The target is a dual specificity protein phosphatase 14-like protein from the mosquito Anopheles nili. The binding site lies toward its C-terminal end, on helices and their adjoining loops.

The target sequence is: MPCSSISKKDVFSQIVENLYLCGEGANVDVLQKKGITLIINVTTEAELDDTELPAENTRYLRIPELNRHETNLEPYFHKVADMIHQERKAGGAALVHCVAGMSRSVTLCLAYLMKYGQLSLRDAYDRVKTVRAQVEPNESFMLQLLGFQHKLFGDRSTFMDLPNYCGLDYILMEIRNSRKNIARR

The starting binder, a helical miniprotein of 91 residues, is: MSYTEEEKEKVEELAQEMAEKASDDPEYQEKFKKILVEFGEESLEAMDQLEKVPEEDSEKKFQINLEATKKYFKSMRKLKKLKKEYEEKLQ

The predicted pose of the binder on its target:
């Protein structure tokens, strides 16, 4: 367990070169040091939007959405993924953040990885989880990302494209194997 | 076609095996097993539905998988709740 688990919510997680993810609390000095040229703020909290920009020409997008089951982020998936891609292609760096850096901002980073990284939701999630262990998009956002995967790649999605939870994946795999064996008889 | 009695028995066996590994507490085991049996049977039903869908109908296959995924999340919530209740019991 990290010694400073509370402060880890504010630490920048590097998703890929020139794409960062954090919760609230990033300050101008850190943004300048990381070379951030695009900020995507996924909060409704006014206090979280008072951060000074690291430069006059920093691009800024606020997506005022709550971390709630009813929140629909799907309309932003293409727009945000395209903005991140264009910024990285131009040599800049993007930051996507929300309050805890666990759900809303993660969801948009996953959409980017799926569209421009050509990753399944499972692979994108595993990659982000590796660099930021606390990520946990809410179930509604995960369902929205499955819809996005379908739109991007067609019917490649399966039950197995979700993060594993103990016992459930094992049961699913074993009954699939059992059905194959019965059918072959 | 509906899933078979053999497949139902397999779900029961797997659920029992997993419940025994999860705890020595018989009350916990029974509740754990019930959740996994429900999920396993829901999964068998989804597999039955998928087998009836033409290969080219990707939208229908996606909708069936989406509904199965919602049931996966429901079972996950039940398991998390059961684990929390059990841990509080051990206090």
């Amino acid at each position: 367990m990290p010694c400073s688990s509370i402060s880890k919510k504010d630490v920048f997680s590097q998703i890929v070169e020139n794409l960062y993810l954090c919760g609230e609390g990033a300050n101008v000095d850190v943004l300048q040091k990381k070379g951030i040229t695009l900020i995507i703020n996924v909060t409704t909290e006014a206090e979280l939007d008072d951060t000074e920009l690291p430069a006059e020409n920093t691009r800024y997008l606020r997506i005022p959405e709550l971390n709630r089951h009813e929140t629909n982020l799907e309309p932003y998936f293409h727009k945000v993924a395209d903005m991140i891609h264009q910024e990285r292609k131009a040599g800049g760096a993007a930051l996507v953040h929300c309050v805890a850096g666990m759900s809303r901002s993660v969801t948009l980073c996953l959409a980017y990885l799926m569209k421009y990284g050509q990753l399944s939701l499972r692979d994108a999630y595993d990659r982000v989880k590796t660099v930021r262990a606390q990520v946990e998009p809410n179930e509604s956002f995960m369902l929205q990302l499955l819809g996005f995967q379908h739109k991007l790649f067609g019917d490649r999605s399966t039950f197995m494209d979700l993060p594993n939870y103990c016992g459930l994946d094992y049961i699913l795999m074993e009954i699939r194997n059992s059905r194959k064996n019965i059918a072959r008889r | 076609m509906s899933y078979t009695e053999e497949e139902k028995e397999k779900v029961e066996e797997l659920a029992q095996e997993m419940a025994e590994k999860a705890s020595d507490d018989p009350e916990y085991q029974e509740k754990f097993k019930k959740i996994l049996v429900e999920f396993g049977e829901e999964s068998l039903e989804a597999m039955d539905q998928l087998e009836k869908v033409p290969e080219e109908d990707s939208e229908k296959k996606f909708q069936i998988n989406l509904e199965a995924t919602k049931k996966y999340f429901k079972s996950m919530r039940k398991l998390k709740k059961l684990k929390k209740e059990y841990e509080e019991k051990l206090q």

All structures here are computed, and each mutation's effect is inferred from those predictions rather than measured. Each mutant is built on the best design so far, the incumbent. Residues numbered above 91 belong to the target, and all others to the binder.

## Positions 55 and 66

Compare the incumbent with a mutant carrying Glu55 to Lys, in a loop without steady target contact, and Leu66 to Asn, which changes a helix 3 residue resting on Leu143. Which binds more tightly?

Neither; the predictions look equivalent, so the incumbent stays. Lys55 makes no steady contact either, and Asn66 only grazes Leu143, suggesting that this hydrophobic contact is dispensable.

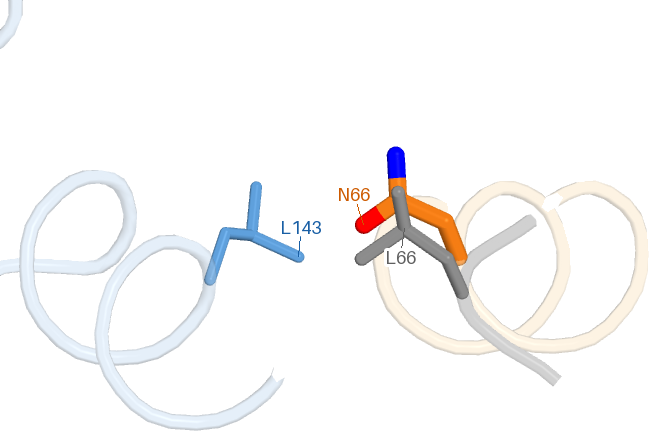
Leu66 to Asn beside Leu143, with the old side chain gray, the new one orange and target residues blue. Each close-up shows one of several predicted models, with close polar atoms joined by dashes; the text goes by what most predictions agree on, which may be fewer bonds.

## Positions 68, 70 and 79

On helix 3, Ala68 touches Phe159, Lys70 touches Leu143, and Leu79 meets Tyr165 and Leu168. Suppose Ala68 to Leu, Lys70 to Arg and Leu79 to Ala were present. Would binding be poorer?

Yes, it is predicted to be. Leu68 meets Leu172 instead and Arg70 keeps Leu143, while Ala79 scarcely reaches the target. Lost hydrophobic cover at 79 may contribute.

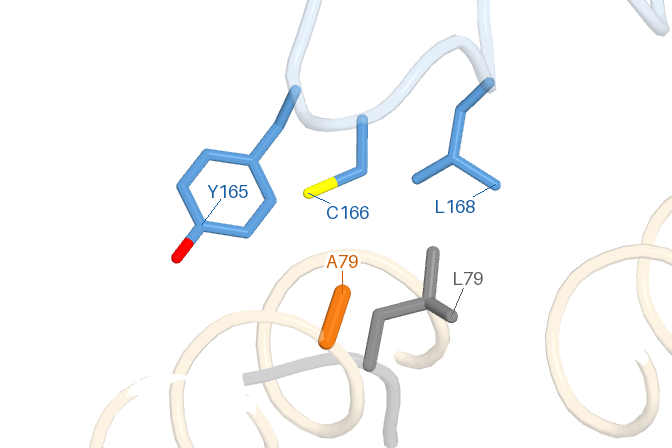
Leu79 to Ala, with target Tyr165, Cys166 and Leu168.

## Positions 66 and 68

Imagine a version differing only by Leu66 to Phe and Ala68 to Glu, where the old residues touch Leu143 and Phe159 respectively. How would its affinity compare?

Predicted affinity is roughly unchanged, and the incumbent remains. Phe66 still lies against Leu143, while Glu68 has no steady partner. Both positions seem tolerant.

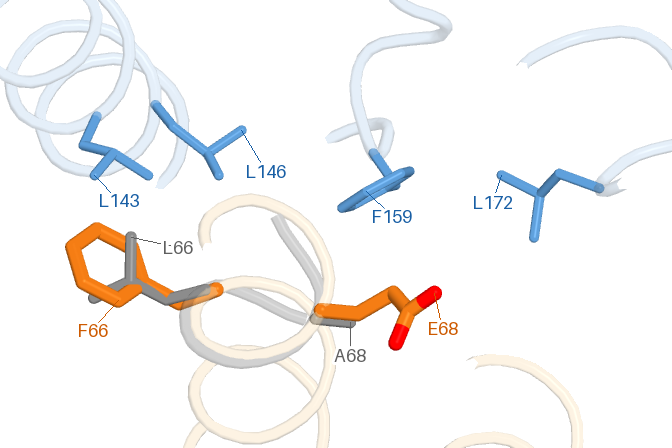
Leu66 to Phe and Ala68 to Glu, with target Leu143, Leu146, Phe159 and Leu172.

## Positions 6 and 80

Glu6 on helix 1 touches Ile182 and forms a salt bridge with Arg185; Lys80 pairs with Glu136 and leans on Tyr165. Which binds more tightly, the incumbent or a mutant with Glu6 to Gln and Lys80 to Thr?

The incumbent, by prediction. Gln6 only brushes its partners and Thr80 loses steady contact. Removing charge pairs at both ends of the interface probably explains the decline.

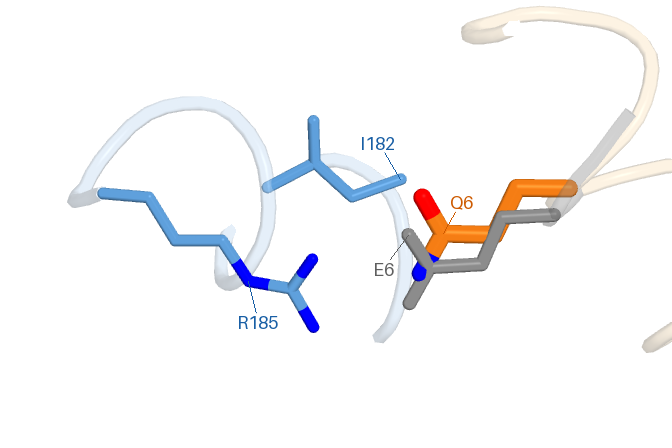
Glu6 to Gln, with target Ile182 and Arg185.

## Positions 10, 55 and 70

Lys10 hardly reaches Glu174 and Ser178, Glu55 has no steady partner, and Lys70 rests on Leu143. Would Lys10 to Arg, Glu55 to Phe and Lys70 to Leu make a poorer binder?

Yes, the model expects a poorer one. Arg10 gains a salt bridge with Glu174, Phe55 grazes Asp155 and Leu70 keeps Leu143. Glu6 and Glu7 slip off Ile182, but the contacts offer no clear explanation.

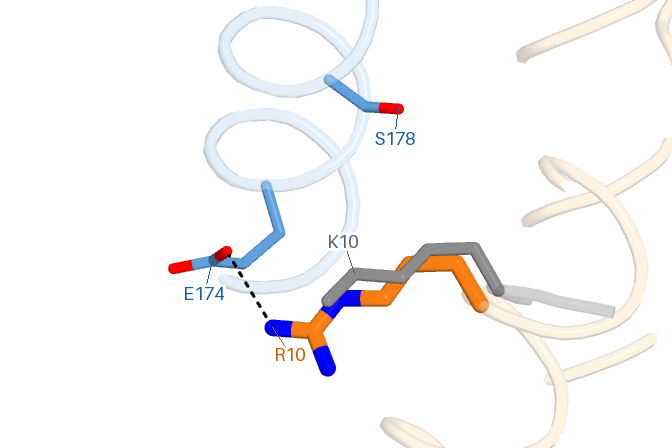
Lys10 to Arg, with target Glu174 and Ser178.

## Positions 62, 65 and 77

On helix 3, Phe62 covers Leu146, Gly147 and His150, Asn65 touches Phe159, and Arg77 pairs with Glu139. Imagine Phe62 to Ser, Asn65 to His and Arg77 to Met. How would affinity compare?

Predicted affinity is far lower. The mutant cannot be placed reliably on the target, so its contacts are unknown. Losing both an aromatic ring and a salt bridge is a plausible cause.

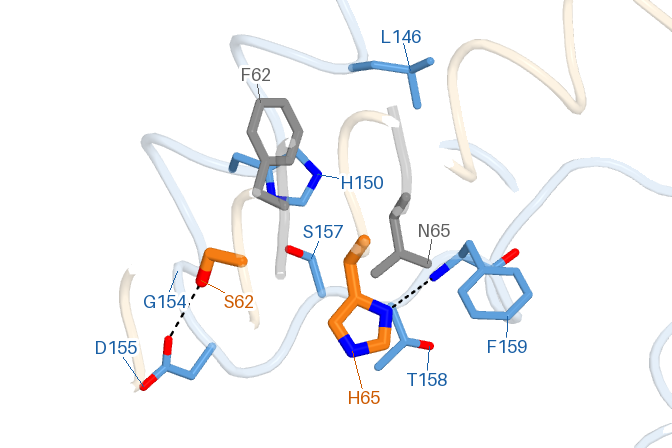
Phe62 to Ser and Asn65 to His, with target residues including Leu146, His150 and Phe159.

## Positions 39, 51 and 73

On helix 2, Phe39 touches Leu168 and Glu51 pairs with Arg179; on helix 3, Phe73 sits among Glu139, Met142, Leu143 and Leu162. Compare the incumbent with Phe39 to Tyr, Glu51 to Asp and Phe73 to Ala. Which binds more tightly?

The incumbent, by a wide predicted margin. Tyr39 keeps Leu168 and Asp51 keeps the salt bridge, but Ala73 reaches only Glu139. The vacated hydrophobic patch is the likeliest cause.

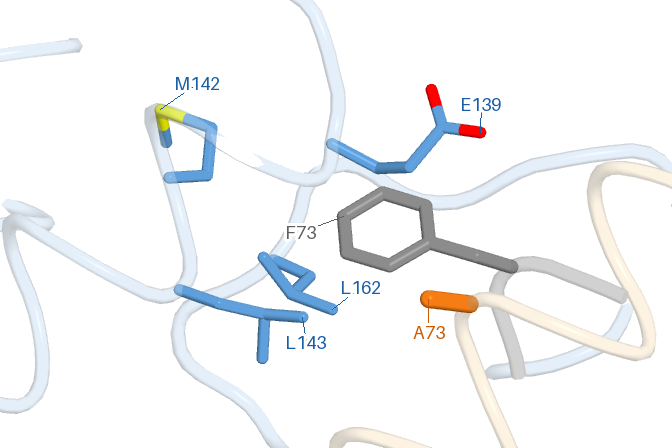
Phe73 to Ala, with target Glu139, Met142, Leu143 and Leu162.

## Positions 47 and 76

Met47 on helix 2 lies against Ile175, Arg176 and Arg179, and Met76 on helix 3 against Tyr165. Suppose Met47 to Leu and Met76 to Arg were present. Would binding be poorer?

No, it is predicted to improve, and this mutant becomes the incumbent. Leu47 trades Arg176 for Phe159, while Arg76 keeps Tyr165 and adds a salt bridge with Glu136. Arginine probably suits this spot by offering both a long stem and a charge, though either mutation could be responsible. The gain comes despite Glu6 losing Ile182 and Arg185.

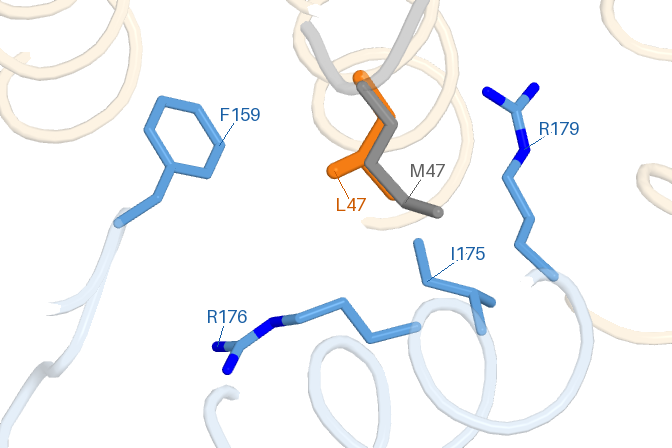
Met47 to Leu, with target Phe159, Ile175, Arg176 and Arg179.

## Positions 14, 69 and 75

Leu14 meets Tyr170, Ile171 and Glu174; Thr69 meets Leu143, Leu146 and Leu162; Ser75 touches Leu168. Imagine Leu14 to Val, Thr69 to Val and Ser75 to Thr. How would affinity compare?

Predicted affinity is higher, and all three are carried forward. Val14 and Thr75 keep the same partners, Val69 adds Phe159, and Glu6 regains its contacts. Valine has threonine's shape without the hydroxyl, which may fit the nonpolar surroundings of 69 better.

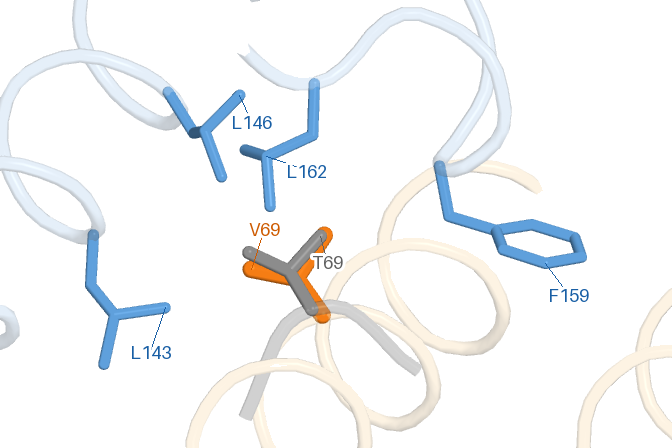
Thr69 to Val, with target Leu143, Leu146, Phe159 and Leu162.

## Positions 7 and 70

Glu7 on helix 1 pairs with Arg179 and touches Ile182, while Lys70 rests on Leu143. Which binds more tightly, the incumbent or a mutant with Glu7 to Arg and Lys70 to Arg?

The incumbent is predicted to, by far. Arg70 retains Leu143, but Arg7 puts a positive charge beside Arg179, probably turning attraction into repulsion.

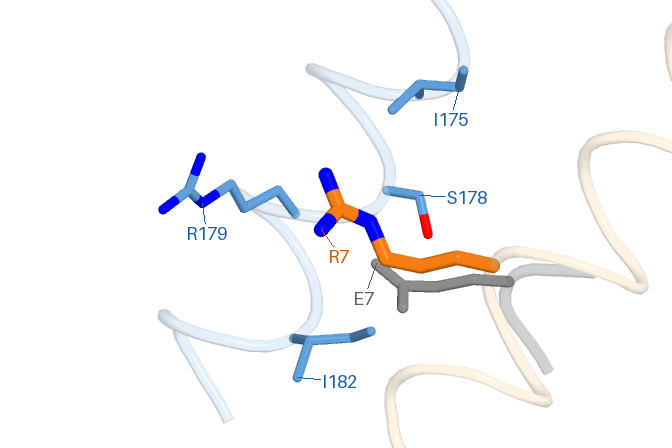
Glu7 to Arg, with target Ile175, Ser178, Arg179 and Ile182.

## Positions 14 and 73

Val14 touches Tyr170, Ile171 and Glu174, and Phe73 touches Glu139, Met142, Leu143 and Tyr165. Would Val14 to His and Phe73 to Lys make a poorer binder?

Yes, a much poorer one in the model. His14 keeps only Glu174 and Lys73 only Glu139. Both polar replacements abandon hydrophobic partners, which nearby acids apparently cannot make up for.

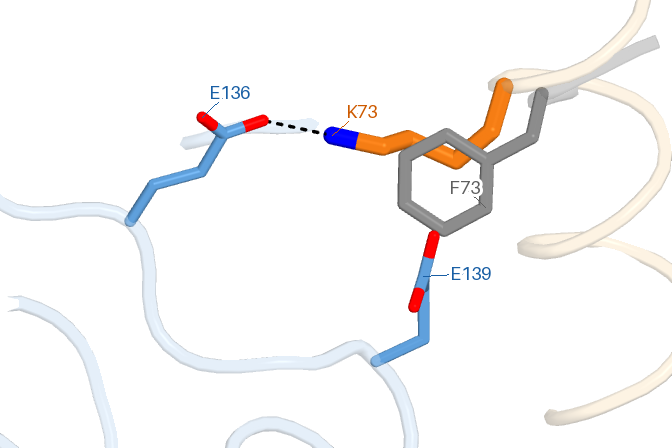
Phe73 to Lys, with target Glu136 and Glu139 and the old binder laid onto the new pose.

## Positions 18 and 51

Met18 on helix 1 covers Tyr170 and Ile171, and Glu51 pairs with Arg179. Imagine a version differing only by Met18 to Pro and Glu51 to Gln. How would its affinity compare?

Computed affinity falls sharply. Pro18 keeps only Tyr170, and neutral Gln51 hardly meets Arg179. Proline may also distort the helix, since it lacks a backbone hydrogen bond donor.

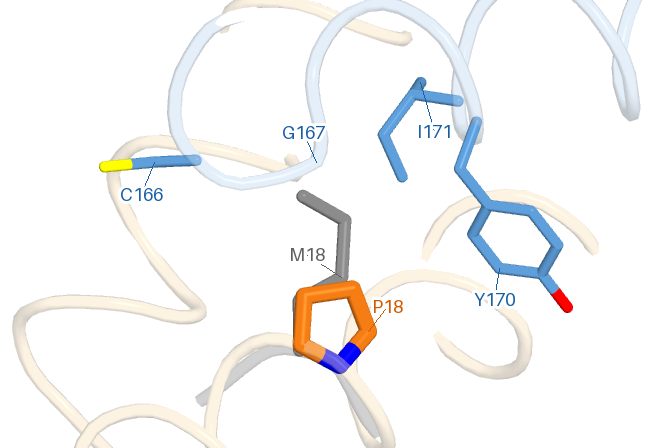
Met18 to Pro, with target Cys166, Gly167, Tyr170 and Ile171.

## Positions 50, 59 and 70

Leu50 touches Phe159, Glu59 hydrogen-bonds to His150, and Lys70 rests on Leu143. Compare the incumbent with Leu50 to Tyr, Glu59 to Ile and Lys70 to Glu. Which binds more tightly?

The prediction strongly favors the incumbent. Glu70 keeps Leu143, but Tyr50 and Ile59 have no steady partners. The lost packing and hydrogen bond may both matter, as may the charge reversal.

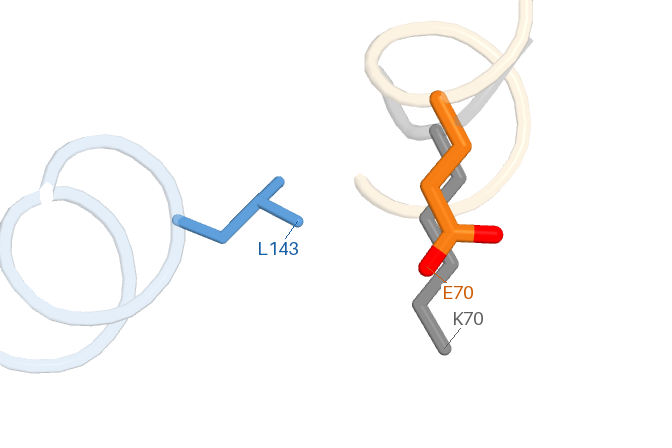
Lys70 to Glu, beside target Leu143.

## Positions 39 and 72

Phe39 touches Leu168, Ile171 and Leu172. Tyr72 touches Leu162, Tyr165, Leu168 and Leu172, and hydrogen-bonds to the Tyr165 backbone. Suppose Phe39 to Leu and Tyr72 to Leu were present. Would binding be poorer?

No, it is predicted to be better, giving a new incumbent. Leu39 keeps only Leu168, Leu72 keeps all three target leucines, and Arg76 now bonds to the Tyr165 backbone. Smaller side chains may settle more easily against this leucine-rich surface.

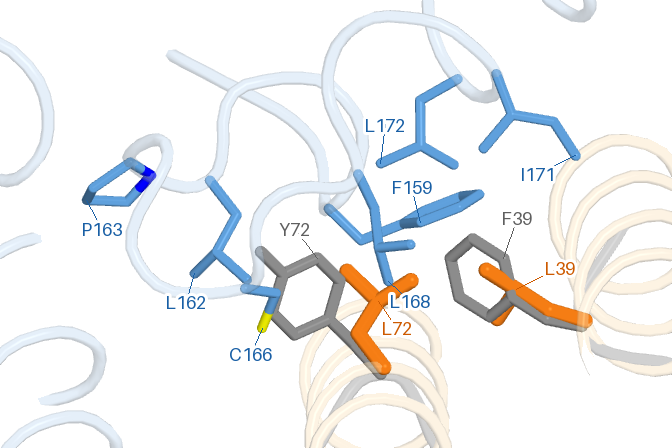
Tyr72 to Leu and Phe39 to Leu, with target residues including Leu162, Leu168, Ile171 and Leu172.

## Positions 72 and 73

Leu72 meets Leu162, Leu168 and Leu172, while Phe73 meets Glu139, Met142, Leu143, Tyr165 and Cys166. Imagine Leu72 to Trp and Phe73 to Tyr. How would affinity compare?

Predicted affinity is much lower. Trp72 trades Leu172 for Tyr165, Tyr73 touches only Glu139 and Leu162, and Arg76 loses its backbone bond. Added bulk probably crowds this region.

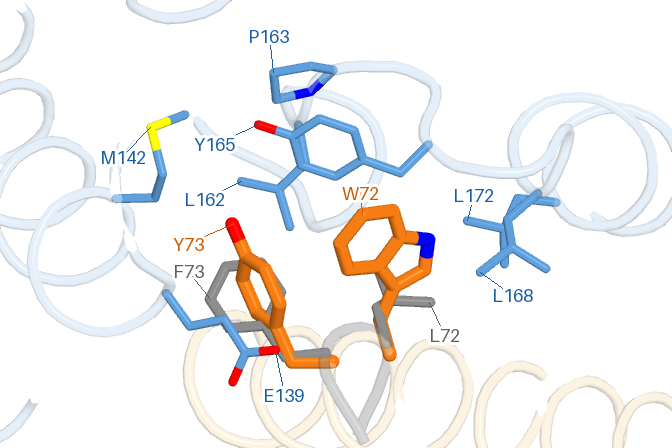
Phe73 to Tyr and Leu72 to Trp, with target residues including Glu139, Met142, Leu162 and Tyr165.

## Positions 47 and 48

Leu47 lies against Phe159 and Arg179, and Asp48 pairs with Arg179. Which binds more tightly, the incumbent or a mutant with Leu47 to Ser and Asp48 to Asn?

The incumbent, according to the model. Ser47 loses Phe159, and Asn48 offers Arg179 a hydrogen bond in place of a salt bridge. Both changes plausibly cost something.

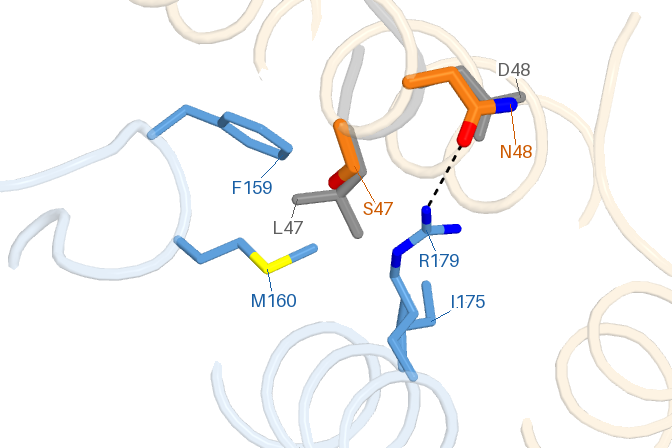
Leu47 to Ser and Asp48 to Asn, with target Phe159, Met160, Ile175 and Arg179.

## Positions 44, 69 and 70

Leu44 touches Ile175, Val69 meets Leu146, Phe159 and Leu162, and Lys70 rests on Leu143. Would Leu44 to Asn, Val69 to Leu and Lys70 to Met make a poorer binder?

Yes, that is the prediction. Asn44 leaves Ile175 to hydrogen-bond with Arg179, Leu69 trades Phe159 for Leu143, and Met70 keeps Leu143. Lost hydrophobic packing at 44 or extra bulk at 69 may be responsible.

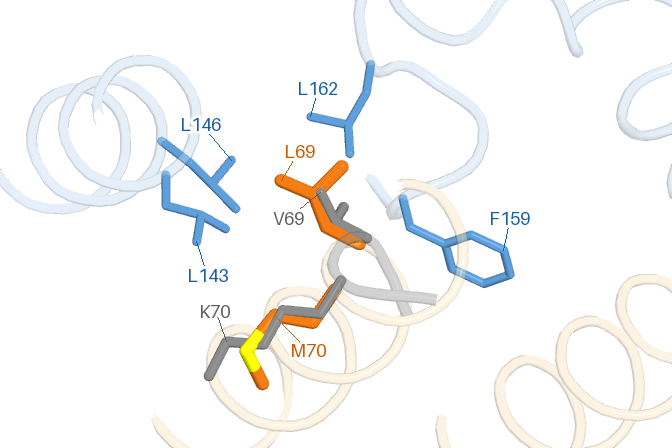
Val69 to Leu and Lys70 to Met, with target Leu143, Leu146, Phe159 and Leu162.

## What the target asks of a binder

The best design carries Leu14 to Val, Phe39 to Leu, Met47 to Leu, Thr69 to Val, Tyr72 to Leu, Ser75 to Thr and Met76 to Arg. Its modelled interface is confident, and its predicted binding is far better than the starting binder's.

Its sequence is: MSYTEEEKEKVEEVAQEMAEKASDDPEYQEKFKKILVELGEESLEALDQLEKVPEEDSEKKFQINLEAVKKLFKTRRKLKKLKKEYEEKLQ

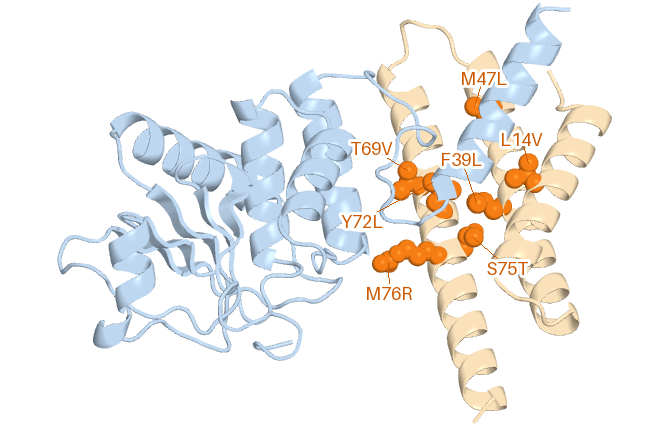
The whole final complex, with the target pale blue, the binder pale orange and side chains that differ from the start as orange spheres.

Because mutations came in groups, individual roles remain inferences. The predictions favor a closely fitted hydrophobic center: Phe73 against Met142 and Leu143, Phe62 over Leu146, Val69 and leucines at 47 and 50 around Phe159, and leucines at 39 and 72 against Leu168. Nonpolar residues at 14, 18 and 44 cover Tyr170, Ile171 and Ile175.

Around that center, they favor complementary charges: acids at 7, 48 and 51 facing Arg179, and basic residues at 76, 77 and 80 facing Glu136 and Glu139. Positions 55 and 66 appear forgiving.

The predictions argue against positive charge near Arg179, proline within helix 1, polar residues on the hydrophobic patches, extra bulk at 72, and replacing Phe73.